# Mutating a nanobody against a MaoC-like domain

The target was a MaoC-like domain-containing protein from Actinomycetes.

Target sequence: MTQAQTLAKGDILAEDTHLITRESLVRYAGAAGDFNSIHYSDQAAKDAGLPGVLAHGMLTGALALQTVIDWLGGDSTRIRSYETRFTRPVVVDASAGAKVVVTAKVGKVEDDSIRVDLVVKCDDTTVLGKTQATVAR

Starting nanobody, numbered sequentially rather than by an antibody scheme: QLQLVESGGGLVQAGGSLRLSCTASGSVWYMGWFRQGPGKEREFVASIFSDDDETYYADSVKGRFTISRDNAKNTLYLQMNSLKSEDTAVYYCAALTFDEHFRDIRHWGKGTRVTVSS

All structures and binding outcomes here came from computation, not experiment.

## Round 1

With Tyr30 to Met, Asp51 to Ile, Asp52 to Leu and Phe98 to Met, the nanobody was predicted to rank below the starting design. Tyr30 had hydrogen-bonded to the backbone of target Ala48, and Asp52 had formed a salt bridge with target Arg88. Their nonpolar replacements could supply neither bond, a possible cause of the loss, although the mutant could not be placed reliably. The starting sequence remained the working design.

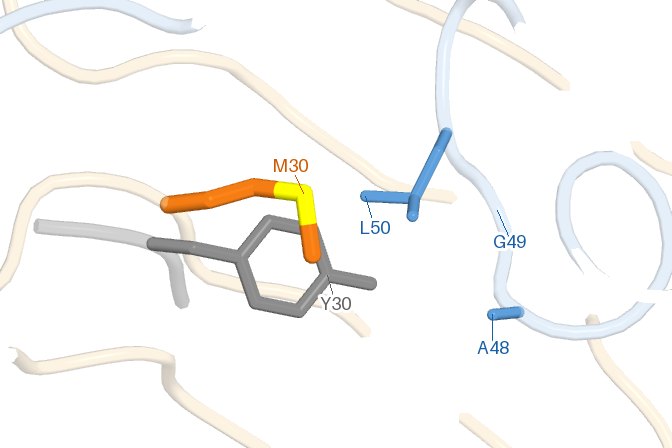
Tyr30 to Met near target Ala48, Gly49 and Leu50, with the old side chain gray, the new one orange and target residues blue. The close-ups each come from a single predicted structure, whose polar contacts are dashed; only those that persist from model to model count as bonds in the text.

## Round 2

Introducing Phe49 to Arg, Ser50 to His, Tyr56 to Val and Asp104 to Phe decreased predicted affinity. Binder Phe49 and Tyr56 had both rested against target Pro51. Aromatic rings pair well with proline, so removing them may have hurt, but the new pose was uncertain. Nothing was kept.

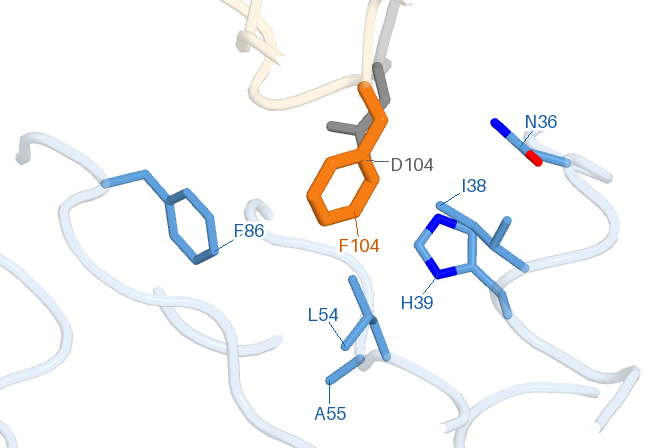
Asp104 to Phe near target Ile38, His39, Leu54 and Phe86.

## Round 3

After Tyr30 to Ala, Glu54 to Asp, Thr97 to Ser and Phe102 to Gly, affinity was expected to decrease. Each mutation shortened a side chain, including those that had reached target Leu50 (Tyr30), Arg88 (Glu54) and Met58 (Phe102). No dependable structure emerged to show which mattered, and the set was dropped.

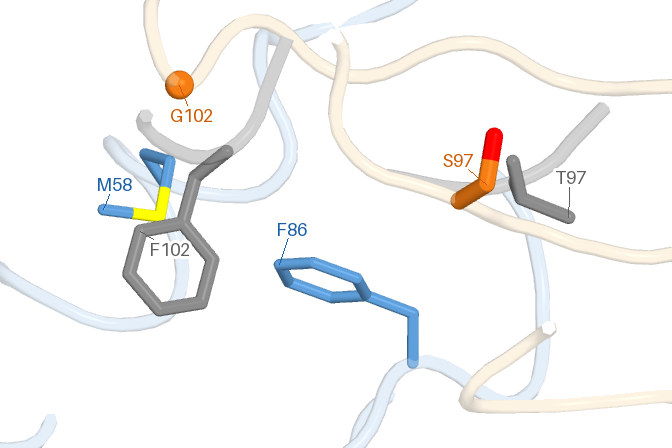
Phe102 to Gly and Thr97 to Ser, with target Met58 and Phe86.

## Round 4

The variant carrying Tyr30 to Val and Tyr56 to Phe was impaired in predicted binding. Phenylalanine retained the ring that had met target Pro51, whereas valine could not reproduce Tyr30's hydrogen bond to target Ala48. With no trustworthy pose, the cause stayed open, and the working design stood.

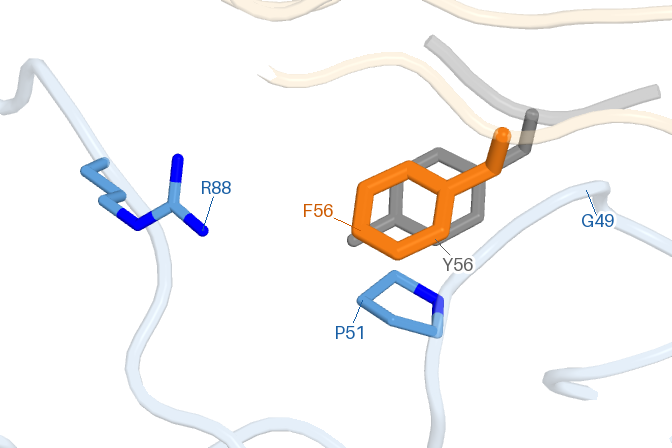
Tyr56 to Phe near target Gly49, Pro51 and Arg88.

## Round 5

The computed outcome of Leu96 to Tyr and Asp104 to Phe was an improvement in binding. Leu96 had made no consistent contact, but tyrosine reached target Leu50 and hydrogen-bonded to the Ala48 backbone. Asp104 had only grazed the target, while phenylalanine settled against its Ile38, His39, Leu54 and Phe86, a largely nonpolar patch that probably suited a ring better than a charge. Both mutations entered the working design, their separate contributions unknown.

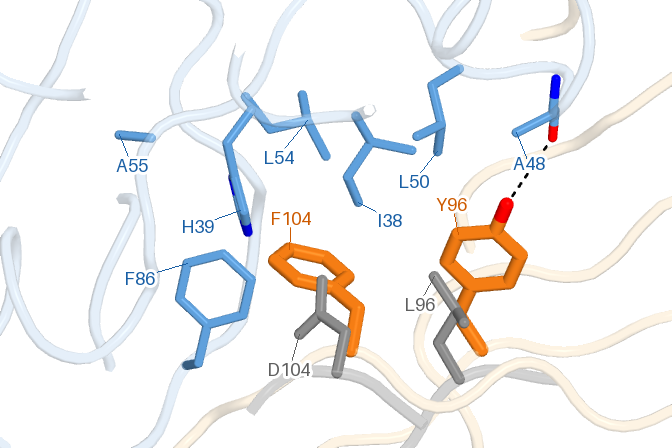
Asp104 to Phe and Leu96 to Tyr, with target Ile38, His39, Ala48, Leu50 and Leu54.

## Round 6

With Phe49 to Trp, Tyr96 to Phe, His101 to Ser and Arg106 to Leu, the nanobody ranked below the working design in predicted binding. Trp49 preserved the contacts with target Pro51 and Pro89, and binder positions 101 and 106 gave up only glancing ones. Phe96 still met target Leu50 but lacked the hydroxyl that had bonded to Ala48, a plausible source of the loss. None was retained.

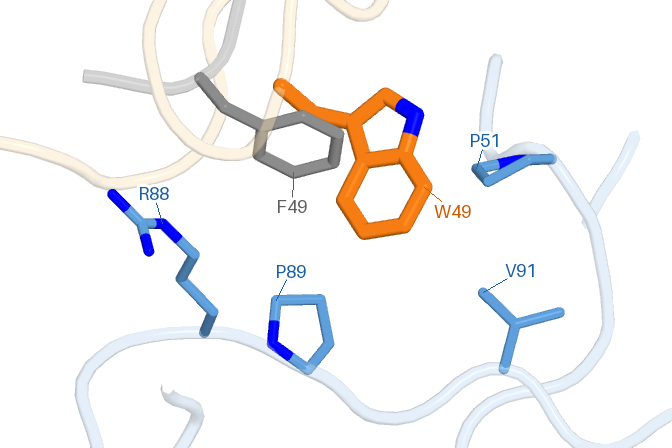
Phe49 to Trp near target Pro51, Arg88, Pro89 and Val91.

## Round 7

Introducing Trp29 to Val and Tyr30 to Gln left modelled affinity about unchanged. Valine merely brushed target Phe86 and Pro89, where tryptophan had lain closely. Glutamine kept a hydrogen bond to the backbone of target Gly49 but lost Leu50, which binder Phe104 picked up. Both rings seemed dispensable in this setting, but the working design stayed as it was.

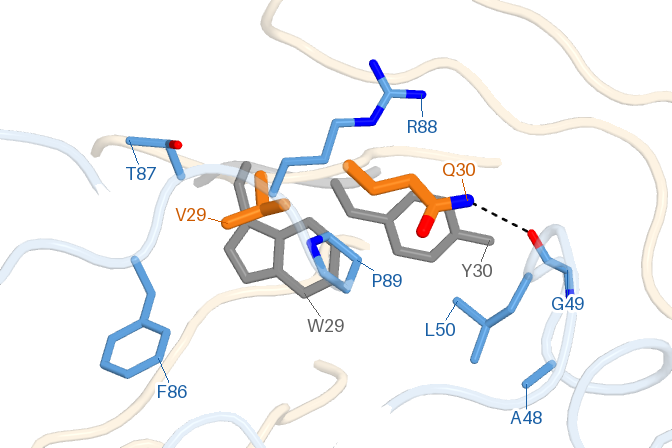
Trp29 to Val and Tyr30 to Gln, with target Gly49, Leu50, Phe86 and Pro89.

## Round 8

After Phe98 to Lys and Arg103 to Leu, affinity was expected to fall sharply. Phe98 had leaned on target Phe86, while Arg103 had touched target Asp34 and bonded to the Ala32 backbone. Putting a charge beside a nonpolar surface may have been costly, though the pose was too uncertain to tell. The pair was discarded.

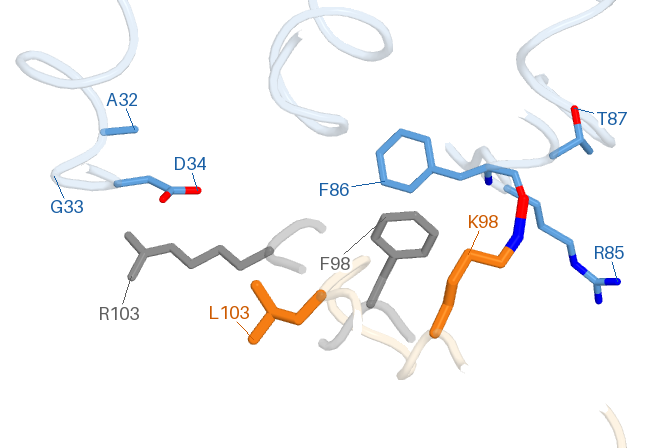
Arg103 to Leu and Phe98 to Lys, with target Ala32, Asp34 and Phe86.

## Round 9

The variant combining Phe49 to Trp and Phe102 to Gly was greatly improved in predicted binding. The larger ring at 49 added target Arg88 and Val91 to its proline contacts. Gly102 gave up packing against target Gly57, Met58 and Thr84, perhaps letting the binder's loop settle differently, and binder Glu54 lost its salt bridge. Each mutation had appeared in a losing set, so the accompanying changes evidently mattered. Both joined the working design.

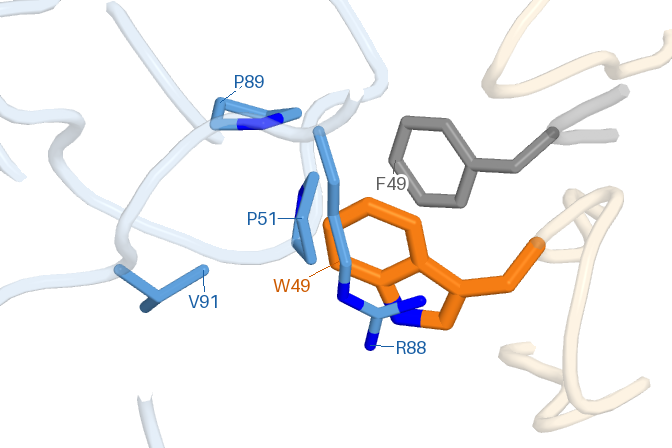
Phe49 to Trp beside target Pro51, Arg88, Pro89 and Val91.

## Round 10

The modelled outcome of Tyr30 to Gln and Gly102 to Asn was a large loss of binding. Gln30 exchanged packing against target Leu50 and Pro51 for a backbone hydrogen bond with Gly49. Asn102 pressed against target Met58 and Phe86, while binder Phe34, Trp49 and Phe98 lost contacts. Since Gln30 had been tolerated in round 7, restoring a side chain at 102 was the likelier culprit. Neither was kept.

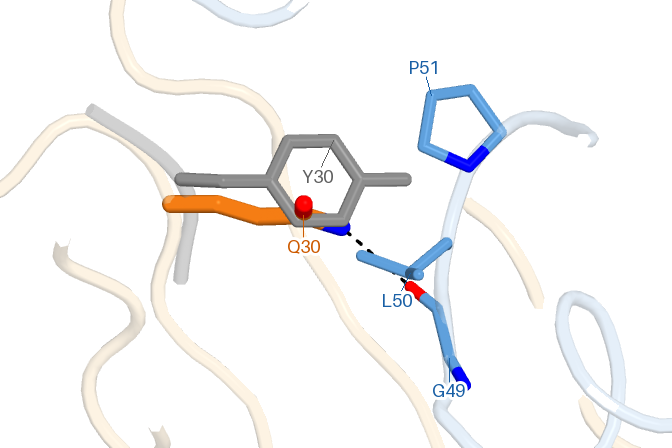
Tyr30 to Gln near target Gly49, Leu50 and Pro51.

## Round 11

With Trp49 to Tyr, Phe98 to Thr, Gly102 to Lys and Arg103 to Ser, the binder was predicted to rank far below the working design. Lys102 and Ser103 made hydrogen bonds to target Thr84 and Asp34, respectively. However, Tyr49 no longer covered target Arg88 and Val91, and Thr98 retained only target Phe86. The new polar bonds apparently could not repay the lost packing, and the set was rejected.

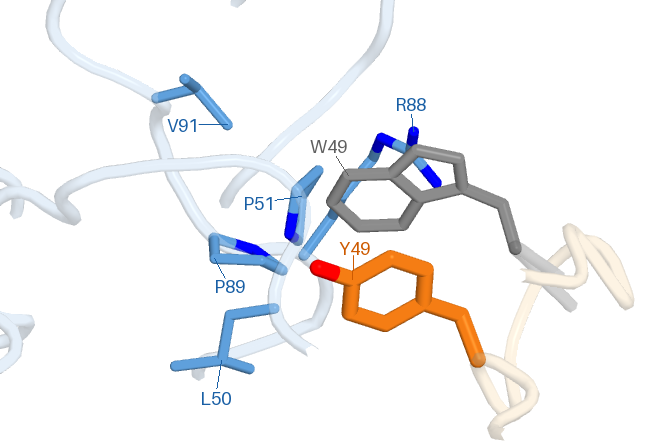
Trp49 to Tyr near target Pro51, Arg88, Pro89 and Val91.

## Round 12

Introducing Phe98 to Trp and Arg106 to Lys decreased computed affinity. Trp98 stayed against target Phe86 and Pro89 and added a hydrogen bond to the Thr87 backbone. Lys106 kept arginine's charge but lost its bond to the backbone of target Ala48. Either that loss or the bulkier ring could have been responsible, and both mutations were dropped.

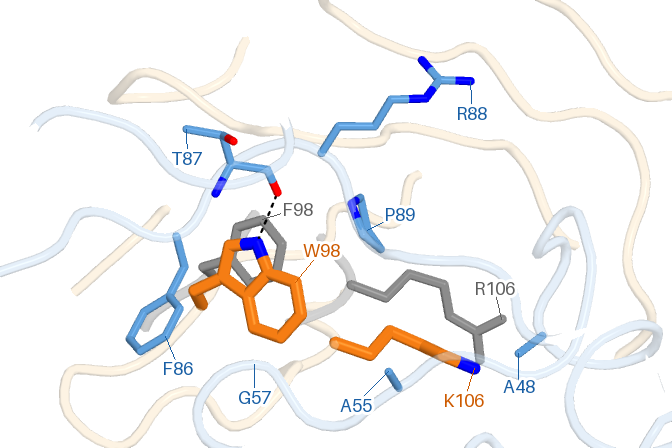
Phe98 to Trp and Arg106 to Lys, with target Ala48, Phe86, Thr87 and Pro89.

## Round 13

After Ser47 to Arg and Asp51 to Glu, affinity was expected to drop steeply. The local bonds did not explain this: Arg47 bonded to the backbone of target Gly49, and Glu51 preserved Asp51's salt bridge with target Arg88. Binder Tyr30, Phe34 and Trp49 all lost packing, however, suggesting that the longer side chains displaced their neighbors. The working design was left alone.

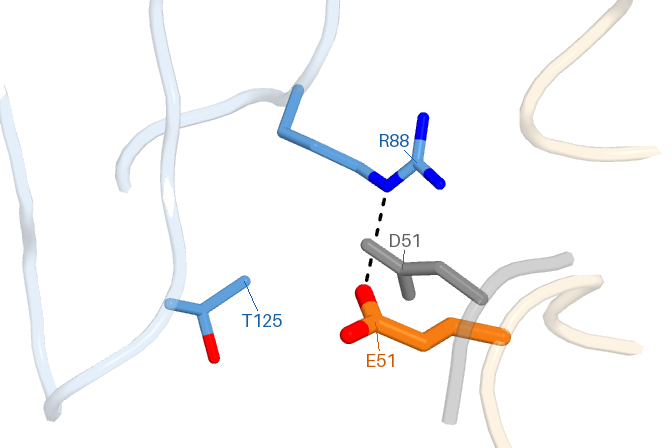
Asp51 to Glu near target Arg88 and Thr125.

## Round 14

The variant with Trp29 to Ile, Phe98 to Met, Glu100 to Phe and Phe104 to Trp was severely impaired in modelled binding. Ile29 traded target Leu50 and Pro89 for Arg88, Met98 lost target Thr87, and Trp104 lost target His39. Phe100, like the glutamate before it, only skimmed target Phe86. Shape seemed to matter more than nonpolar character alone, and nothing was carried forward.

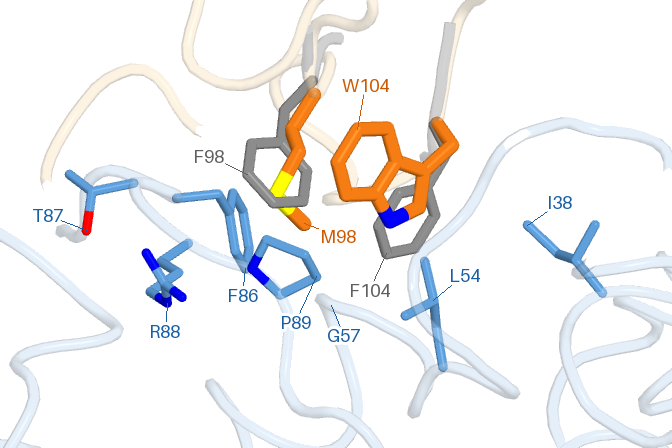
Phe104 to Trp and Phe98 to Met, with target Ile38, Leu54, Phe86 and Pro89.

## Round 15

The predicted outcome of Tyr30 to Met, Asp52 to Gly, Phe98 to Tyr and Arg106 to Gln was an improvement in binding. Tyr98 kept a ring against target Phe86 and Pro89, reached Gly57 and hydrogen-bonded to the Ala55 backbone. Binder Gly102 gained a backbone-to-backbone bond with target Gly57, Gln106 preserved the bond to target Ala48, and Met30 held on to target Pro51. The new bonds may have outweighed losing Asp52's salt bridge to target Arg88, though no mutation was tested alone. All four were kept.

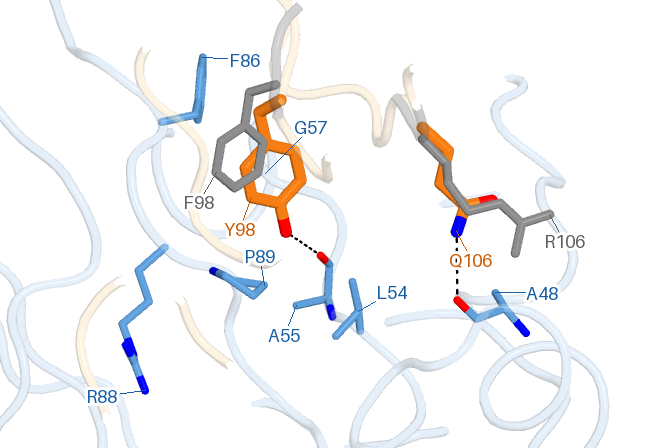
Phe98 to Tyr and Arg106 to Gln, with target Ala48, Ala55, Gly57 and Phe86.

## The resulting design

The round 15 design was the best overall, with a confidently modelled interface and far better predicted binding than the start. It carried Tyr30 to Met, Phe49 to Trp, Asp52 to Gly, Leu96 to Tyr, Phe98 to Tyr, Phe102 to Gly, Asp104 to Phe and Arg106 to Gln.

Final sequence: QLQLVESGGGLVQAGGSLRLSCTASGSVWMMGWFRQGPGKEREFVASIWSDGDETYYADSVKGRFTISRDNAKNTLYLQMNSLKSEDTAVYYCAAYTYDEHGRFIQHWGKGTRVTVSS

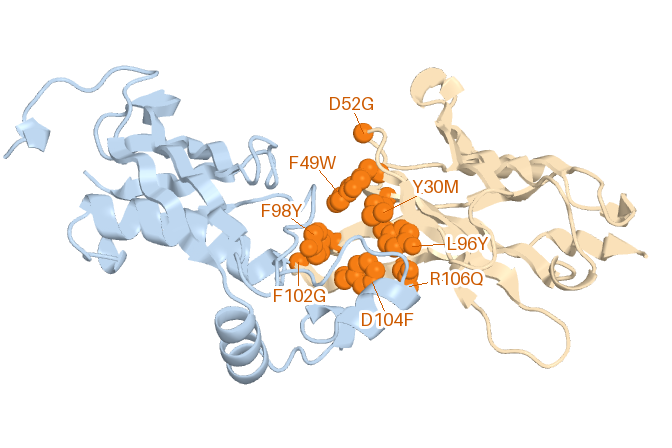
The final complex, with the target pale blue, the binder pale orange and side chains that differ from the start as orange spheres.

## What this target wanted from a binder

The predictions favored aromatic rings on the target's nonpolar surfaces: binder Trp49 and Tyr56 at target Pro51, Tyr98 at target Phe86 and Pro89, and Phe104 at target Ile38 and Leu50. They also favored hydrogen bonds to the target's backbone, from binder Tyr96 and Gln106 to Ala48, Ser47 to Gly49, and Tyr98 to Ala55. Glycine suited binder position 102 in the company of Trp49. Binder Asp51 supplied the remaining salt bridge to target Arg88, while position 30 accepted some variety.

Because mutations always came in groups, the cautions are inferences. In the binder, the predictions argued against removing the ring at 49 or 98, dropping the hydroxyl at 96, restoring a side chain at 102, and lengthening 47 and 51 together. A new hydrogen bond was no guarantee of a predicted gain when the surrounding packing was lost.